Side-chain swaps in a minibinder for biotin carboxyl carrier protein

The target was the bacterial biotin carboxyl carrier protein of acetyl-CoA carboxylase.

Target sequence: MKIYKVKVNGKVYEVELEAVSESAETIKTEAAPAQAAAPKAAVSGGNAVVKAPIAGKVLSIKVKVGDVVKKGQVVAVIEAMKLENEVPSTEEGTVTEIKANVGAAVNNGDALIVLG

Starting binder sequence: SNEDMKEMKERPEIYKIMLKGYFKKVKKMKLSKKEMKEAMEDFEEELIKSFKEFLEEIGKRGPVSLELVRLYVKMVEELEKMTDELLEEYESQ

In silico complex, binder last:
Amino acid sequence: MKIYKVKVNGKVYEVELEAVSESAETIKTEAAPAQAAAPKAAVSGGNAVVKAPIAGKVLSIKVKVGDVVKKGQVVAVIEAMKLENEVPSTEEGTVTEIKANVGAAVNNGDALIVLG
Amino acid sequence: SNEDMKEMKERPEIYKIMLKGYFKKVKKMKLSKKEMKEAMEDFEEELIKSFKEFLEEIGKRGPVSLELVRLYVKMVEELEKMTDELLEEYESQ
């Protein structure tokens, strides 16, 4: 059992990290808070966005509008730390828009590709 | 929110893939053990920094839950462990 102090925006949080599989723990009755988040299955109705996981320069986009993308499929290459870094998609779907431009700089979290 | 939690769970997997990919590319450069260690640790730090920035963006919209902070710490430990394992593999050659 380890206790960590993490500073986020000037605030310090103390957390205890237990077993790595503790995410299935369902610890507490958080007492049914914001129920509004209950339906998570509606992915086809919303946009899934593949975002830049790090800042860098877009070297290539490996997909085109209309392509079907699977989770883990490389969809872009970003130059960071002096090397090419392949960006895998976190989502699956059909490319509806490419927001990134080859040769452009991107920041962490910038949209690269929209899936529908 | 649920979208933040989903991304906090997904990003570590992306970073693990990227760390392994980086290792494979840097390994081809035939660096010294010291140079390899520096390269891998620098990339790991960049990944950790990027994840911390995401957590900080969440924090601008309100207090960050302890669950999200635990996911951050878990990812840091996992990346540090993976980096050590990859360096051990390299140094054993």
């Amino acid at each position: 059992m380890k206790i960590y102090k993490v500073k986020v925006n000037g605030k310090v949080y103390e957390v205890e990290l237990e077993a790595v599989s503790e995410s299935a723990e369902t610890i507490k009755t958080e007492a049914a808070p914001a129920q509004a988040a209950a339906p998570k299955a509606a992915v086809s109705g919303g946009n899934a966005v593949v975002k830049a996981p790090i800042a860098g320069k877009v070297l290539s986009i490996k997909v085109k509008v209309g392509d079907v993308v699977k989770k883990g499929q490389v969809v872009a290459v970003i130059e960071a730390m002096k090397l090419e870094n392949e960006v895998p998609s976190t989502e699956e779907g059909t490319v509806t828009e490419i927001k990134a431009n080859v040769g452009a700089a991107v920041n962490n979290g910038d949209a690269l590709i929209v899936l529908g | 929110s649920n979208e933040d939690m989903k991304e906090m769970k997904e990003r570590p997997e992306i970073y693990k893939i990227m760390l392994k990919g980086y290792f494979k590319k840097v390994k081809k450069m035939k660096l010294s053990k010291k140079e390899m260690k520096e390269a891998m640790e620098d990339f790991e730090e960049e990944l950790i920094k990027s994840f911390k920035e995401f957590l900080e963006e969440i924090g601008k919209r309100g207090p960050v839950s302890l669950e999200l902070v635990r996911l951050y710490v878990k990812m840091v430990e996992e990346l540090e462990k993976m980096t050590d394992e990859l360096l051990e593999e390299y140094e054993s050659q």

Every structure and effect described here came from computer prediction rather than measurement.

The first design swapped Lys74 to Met and Glu77 to Leu in the binder's helix 3. Lys74 had grazed target Leu17, while Glu77 had touched it and hydrogen-bonded to target Tyr4. Predicted binding matched that of the starting binder, which remained the baseline. Met74 packed on Leu17 and Leu77 on Tyr4, so nonpolar contact may have offset the lost bond.

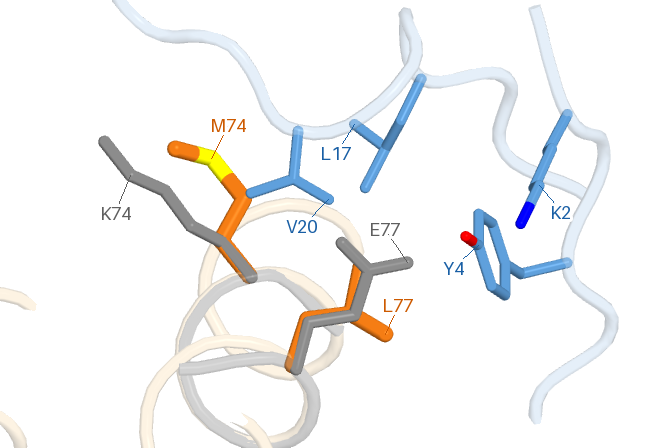
Lys74 to Met and Glu77 to Leu near target Tyr4 and Leu17, with old side chains gray, new ones orange and target residues blue. Each close-up shows one of several predicted models, with close polar atoms joined by dashes; a bond that most other predictions lack is treated as absent in the text.

The next design combined Glu3 to Arg and Tyr22 to Phe in helix 1 with Lys52 to Tyr in helix 2. Glu3 had no stable partner, Tyr22 lay against target Met81 and Leu83 and bonded to the Met81 backbone, and Lys52 bonded to the backbone of target Lys7. This was a poorer predicted binder. Tyr52 kept its bond, but Phe22, lacking the hydroxyl, touched only Leu83. Losing Met81 may have contributed.

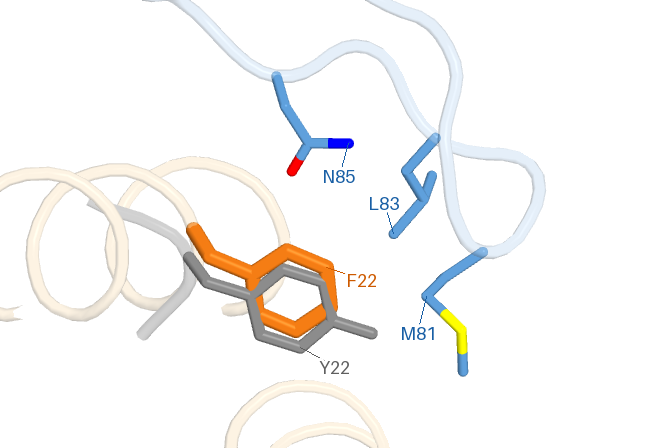
Tyr22 to Phe beside target Met81 and Leu83.

Tyr22 to His was then paired with Glu53 to Arg, replacing a helix 2 residue that hydrogen-bonded to target Asn108. The design was expected to be a weaker binder. His22, shorter than tyrosine, also lost target Met81, and Arg53 found no lasting partner. Either loss could have mattered.

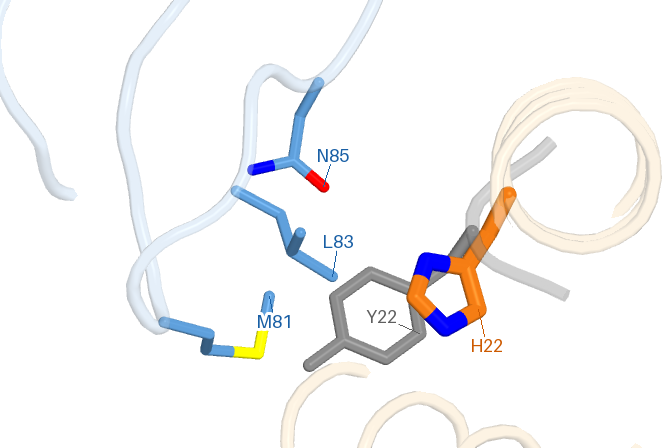
Tyr22 to His beside target Met81 and Leu83.

Glu7 to Asp shortened a helix 1 side chain that formed a salt bridge with target Lys51, while Glu77 to Arg reversed the charge beside target Tyr4. Predicted binding held level. Binder Asp4 took over the bridge, perhaps compensating, and Arg77 still packed on Tyr4 and Leu17. The hydrogen bonds from binder Tyr22 and Glu53 disappeared, suggesting that neither was essential.

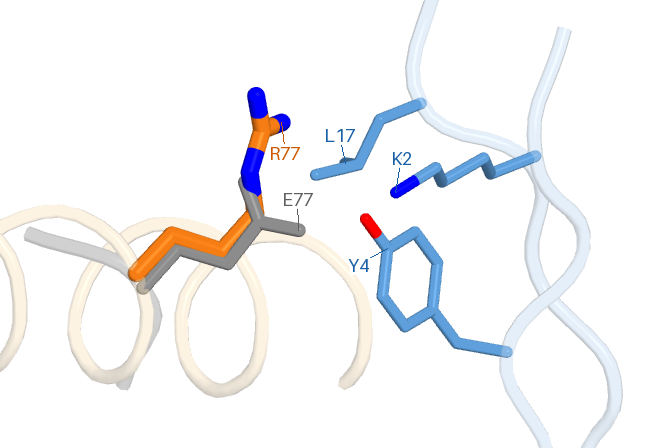
Glu77 to Arg near target Tyr4 and Leu17.

Three swaps fell in helix 2: Lys52 to Phe, Glu53 to Thr and Leu55 to Val. The old residues had contacted target Lys7, Asn108 and Val8, respectively. The result was a poorer predicted binder. Phe52 and Val55 both lay against Val8, but the bonds to Lys7 and Asn108 were gone, and binder Tyr22 lost target Met81. The added ring apparently could not make up for these losses.

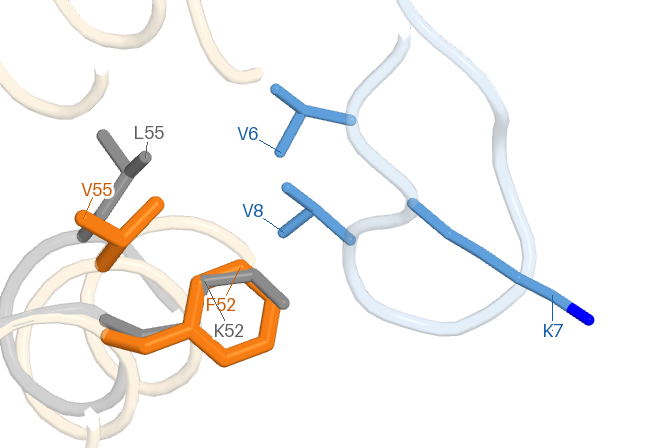
Lys52 to Phe and Leu55 to Val near target Lys7 and Val8.

Also in helix 2, Leu47 to Arg accompanied Glu56 to Asn. Leu47 had brushed target Ile54, and Glu56 had met target Asn9 through packing and a backbone hydrogen bond. This design was expected to be a weaker binder, and it could not be placed reliably on the target. A charge beside nonpolar Ile54 was one possible cause.

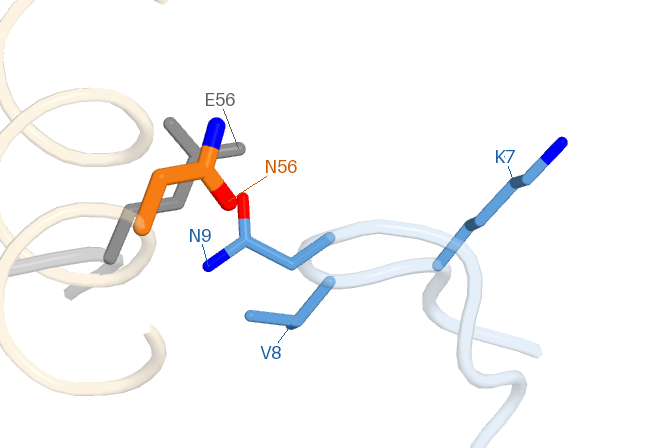
Glu56 to Asn near target Asn9.

In helix 3, Leu66 to Met altered a contact with target Tyr13, and Lys74 to Ser shortened a residue just within reach of target Leu17. Predicted binding was essentially unchanged. Met66 still packed on Tyr13, as suited another flexible nonpolar chain, and Ser74 remained marginal.

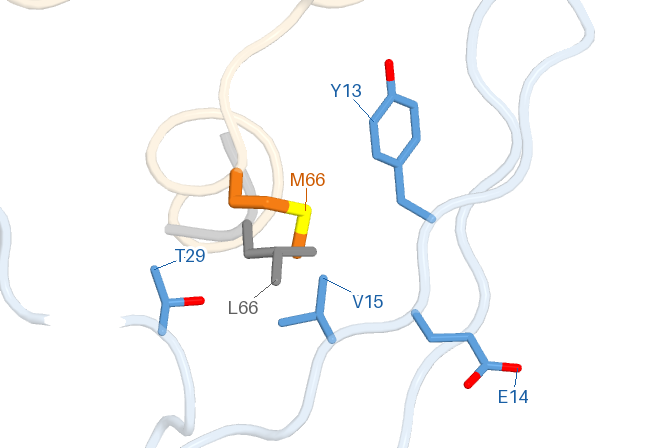
Leu66 to Met beside target Tyr13.

Lys60 to Arg, in helix 2 at the fringe of target Asn9, came with Val64 to Leu in the following loop, where valine packed on target Tyr13 and made a backbone hydrogen bond to it. The design was neither a better nor a poorer predicted binder. The longer Leu64 also reached target Val8, but backbone bonds to target Pro53 and Met81 were lost elsewhere, possibly cancelling the gain.

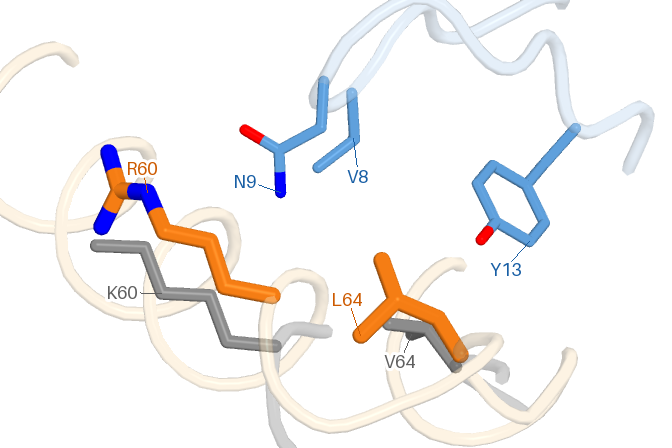
Lys60 to Arg and Val64 to Leu near target Val8, Asn9 and Tyr13.

Helix 1 next received Glu3 to Ser, Met18 to Gly and Lys25 to Met. Glu3 had been free, Met18 had nestled against target Pro53, Ile54 and Asn85, and Lys25 had rested on target Glu84. This was a far poorer predicted binder, with no dependable placement. Gly18 was the likeliest cause, since glycine removes the packing side chain and destabilizes helices, although it was not tested alone.

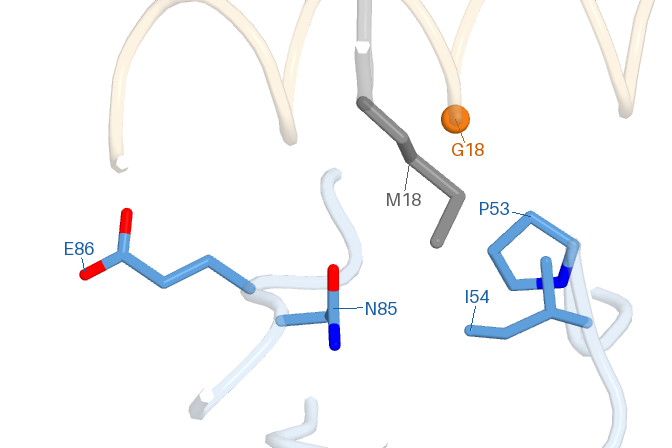
Met18 to Gly near target Pro53, Ile54 and Asn85.

Phe43 to Tyr in helix 2 and Val73 to Met in helix 3 enlarged two residues, the former touching target Met81 and Asn85, the latter target Tyr4 and Leu17. Expected binding stayed about the same. The binder shifted, with Tyr43 hydrogen-bonding to Asn85 and Met73 moving onto target Val6 and Val8. The extra bulk seemed to trade contacts rather than improve the fit.

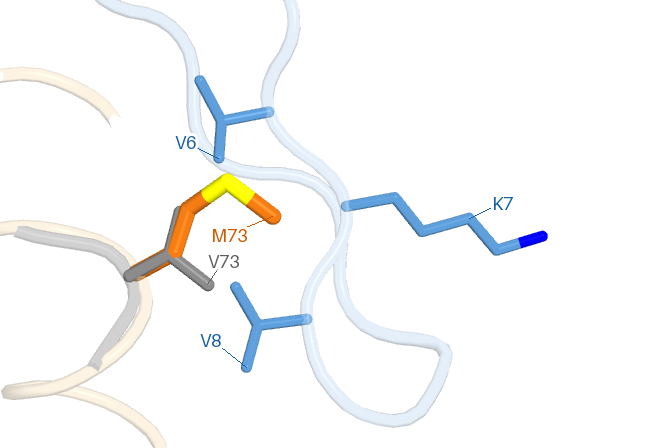
Val73 to Met near target Val6 and Val8, with the old binder laid onto the new pose.

Ala39 to Met, at a helix 2 position without a regular partner, joined Val64 to Leu and Glu77 to Leu, at the contacts with target Tyr13 and Tyr4. The design was expected to be a stronger binder and became the baseline. Met39 skimmed target Met81 and Leu83, Leu64 added target Val8, and Leu77 packed on Tyr4. Both leucines had appeared in neutral designs, so the gain may have come from Met39 or from the combined nonpolar contact.

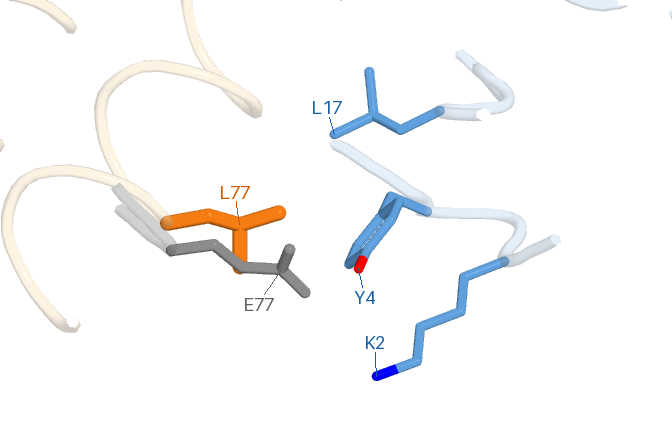
Glu77 to Leu near target Tyr4 and Leu17.

On this baseline, Met8 to Ile in helix 1 and Lys34 to Arg in helix 2 changed residues with no settled target contact, while Glu46 to Leu changed a helix 2 residue lying on target Met81. Predicted binding hardly moved, and the swaps were dropped. Leu46 reached target Ile54 as well, but the binder shifted and loosened its hold around target Lys7, perhaps offsetting that gain.

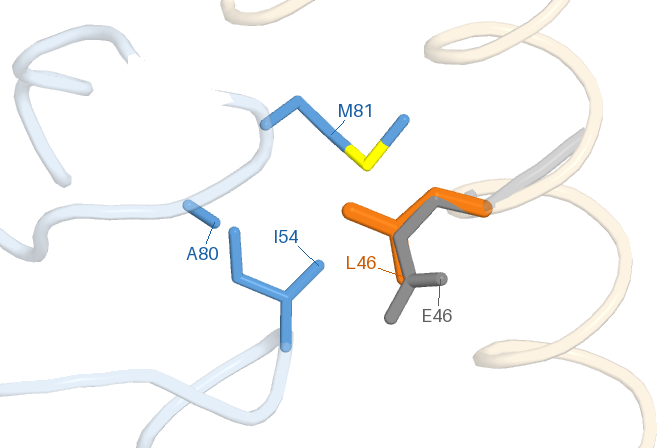
Glu46 to Leu near target Ile54 and Met81, with the old binder laid onto the new pose.

Another design combined Lys37 to Arg and Phe54 to Leu in helix 2 with Lys74 to Met. Lys37 had no regular partner, while Phe54 and Lys74 only grazed target Asn108 and Leu17, respectively. It was a better predicted binder, and all three swaps were kept. Only Met74 gained contacts, packing on target Leu17 and Glu25. That offered a plausible reason, although the same swap had brought no gain alongside Leu77 earlier.

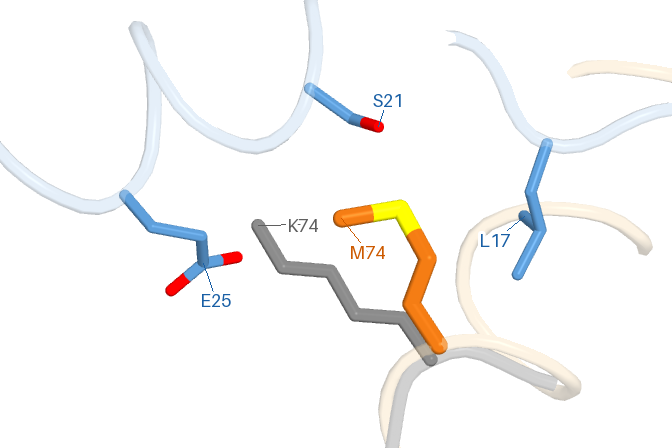
Lys74 to Met near target Leu17 and Glu25.

Val26 to Phe in helix 1 came with Leu54 to Gln and Lys60 to His in helix 2. The old residues had lightly touched target Leu83, Asn108 and Asn9, in that order. The design was expected to be a much weaker binder. Yet Phe26 packed on Leu83 and Gln54 bonded to the Asn108 backbone, so the contacts did not explain the decline. A bulky ring or a newly polar residue may have disturbed the binder's own packing.

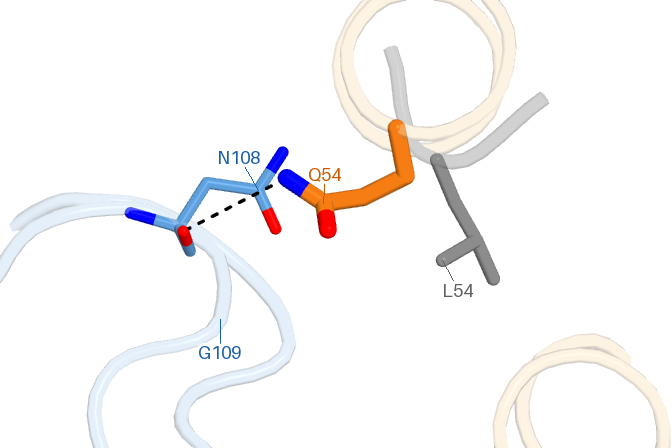
Leu54 to Gln near target Asn108 and Gly109.

Met29 to Leu, Glu53 to Asp and Glu56 to Lys altered a helix 1 contact with target Leu83 and helix 2 contacts with target Asn108, Val8 and Asn9. Predicted binding was comparable to the baseline, which stood. Leu29 drew back and Asp53 lost the Asn108 bond. Lys56 kept the glutamate's contacts, suggesting that they depended on backbone and chain length more than charge.

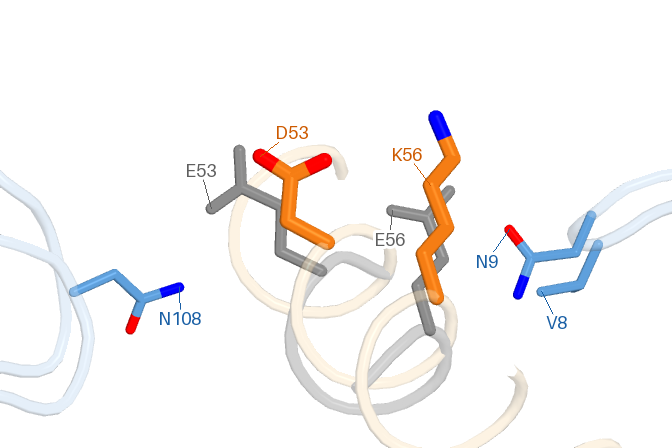
Glu53 to Asp and Glu56 to Lys near target Val8, Asn9 and Asn108.

In helix 1, Glu10 to His was paired with Ile14 to Val. Glu10 had rested on target Thr90, close to the like-charged target Glu91, and Ile14 had packed on target Pro53, Pro88 and Thr90. This was a better predicted binder and became the baseline. His10 kept Thr90, Val14 kept both prolines, and binder Arg11 gained a bond to the backbone of target Ala52, though binder Glu7 lost its salt bridge. Relief of charge repulsion was a likely reason, but the swaps were not separated.

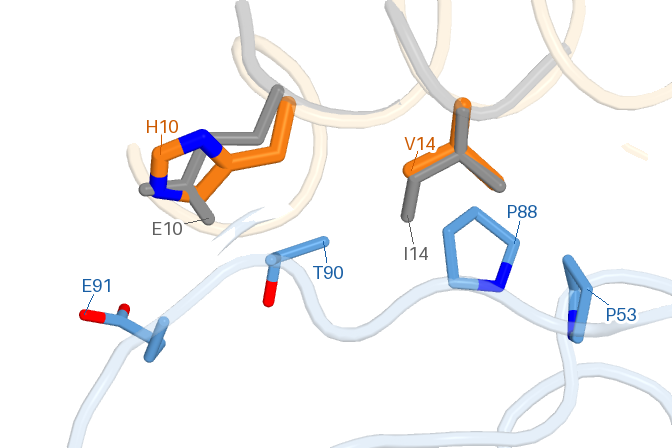
Glu10 to His and Ile14 to Val near target Pro53, Pro88, Thr90 and Glu91.

That design was the best overall and was expected to be a much stronger binder than the starting one. It carried His10, Val14, Arg37, Met39, Leu54, Leu64, Met74 and Leu77.

Final binder sequence: SNEDMKEMKHRPEVYKIMLKGYFKKVKKMKLSKKEMREMMEDFEEELIKSFKELLEEIGKRGPLSLELVRLYVMMVLELEKMTDELLEEYESQ

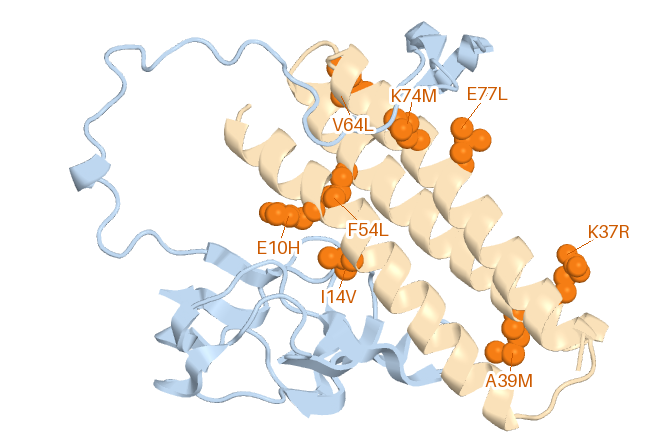
The final complex, with the target pale blue, the binder pale orange and side chains that differ from the start as orange spheres.

The predictions favored nonpolar coverage of two target regions. Binder Val14, Tyr15, Ile17 and Met18 covered the patch formed by target Pro53, Ile54 and Pro88, with binder Tyr22 and Phe43 on nearby target Met81. Aliphatic residues at binder positions 64, 66, 69, 73, 74 and 77 covered the target strands bearing Tyr4, Val6, Val8, Tyr13, Val15 and Leu17. Around these regions, the best design kept Arg11 and Lys52 bonded to the target backbone, and placed Lys6 and a non-acidic residue at position 10 near target Glu91.

The predictions disfavored designs with Gly18, Phe or His at 22, an aromatic residue at 52, Arg47 with Asn56, or Phe26 with Gln54 and His60, though each was tested only alongside other swaps. Individual hydrogen bonds were often dispensable, and added contacts did not by themselves make a better predicted binder.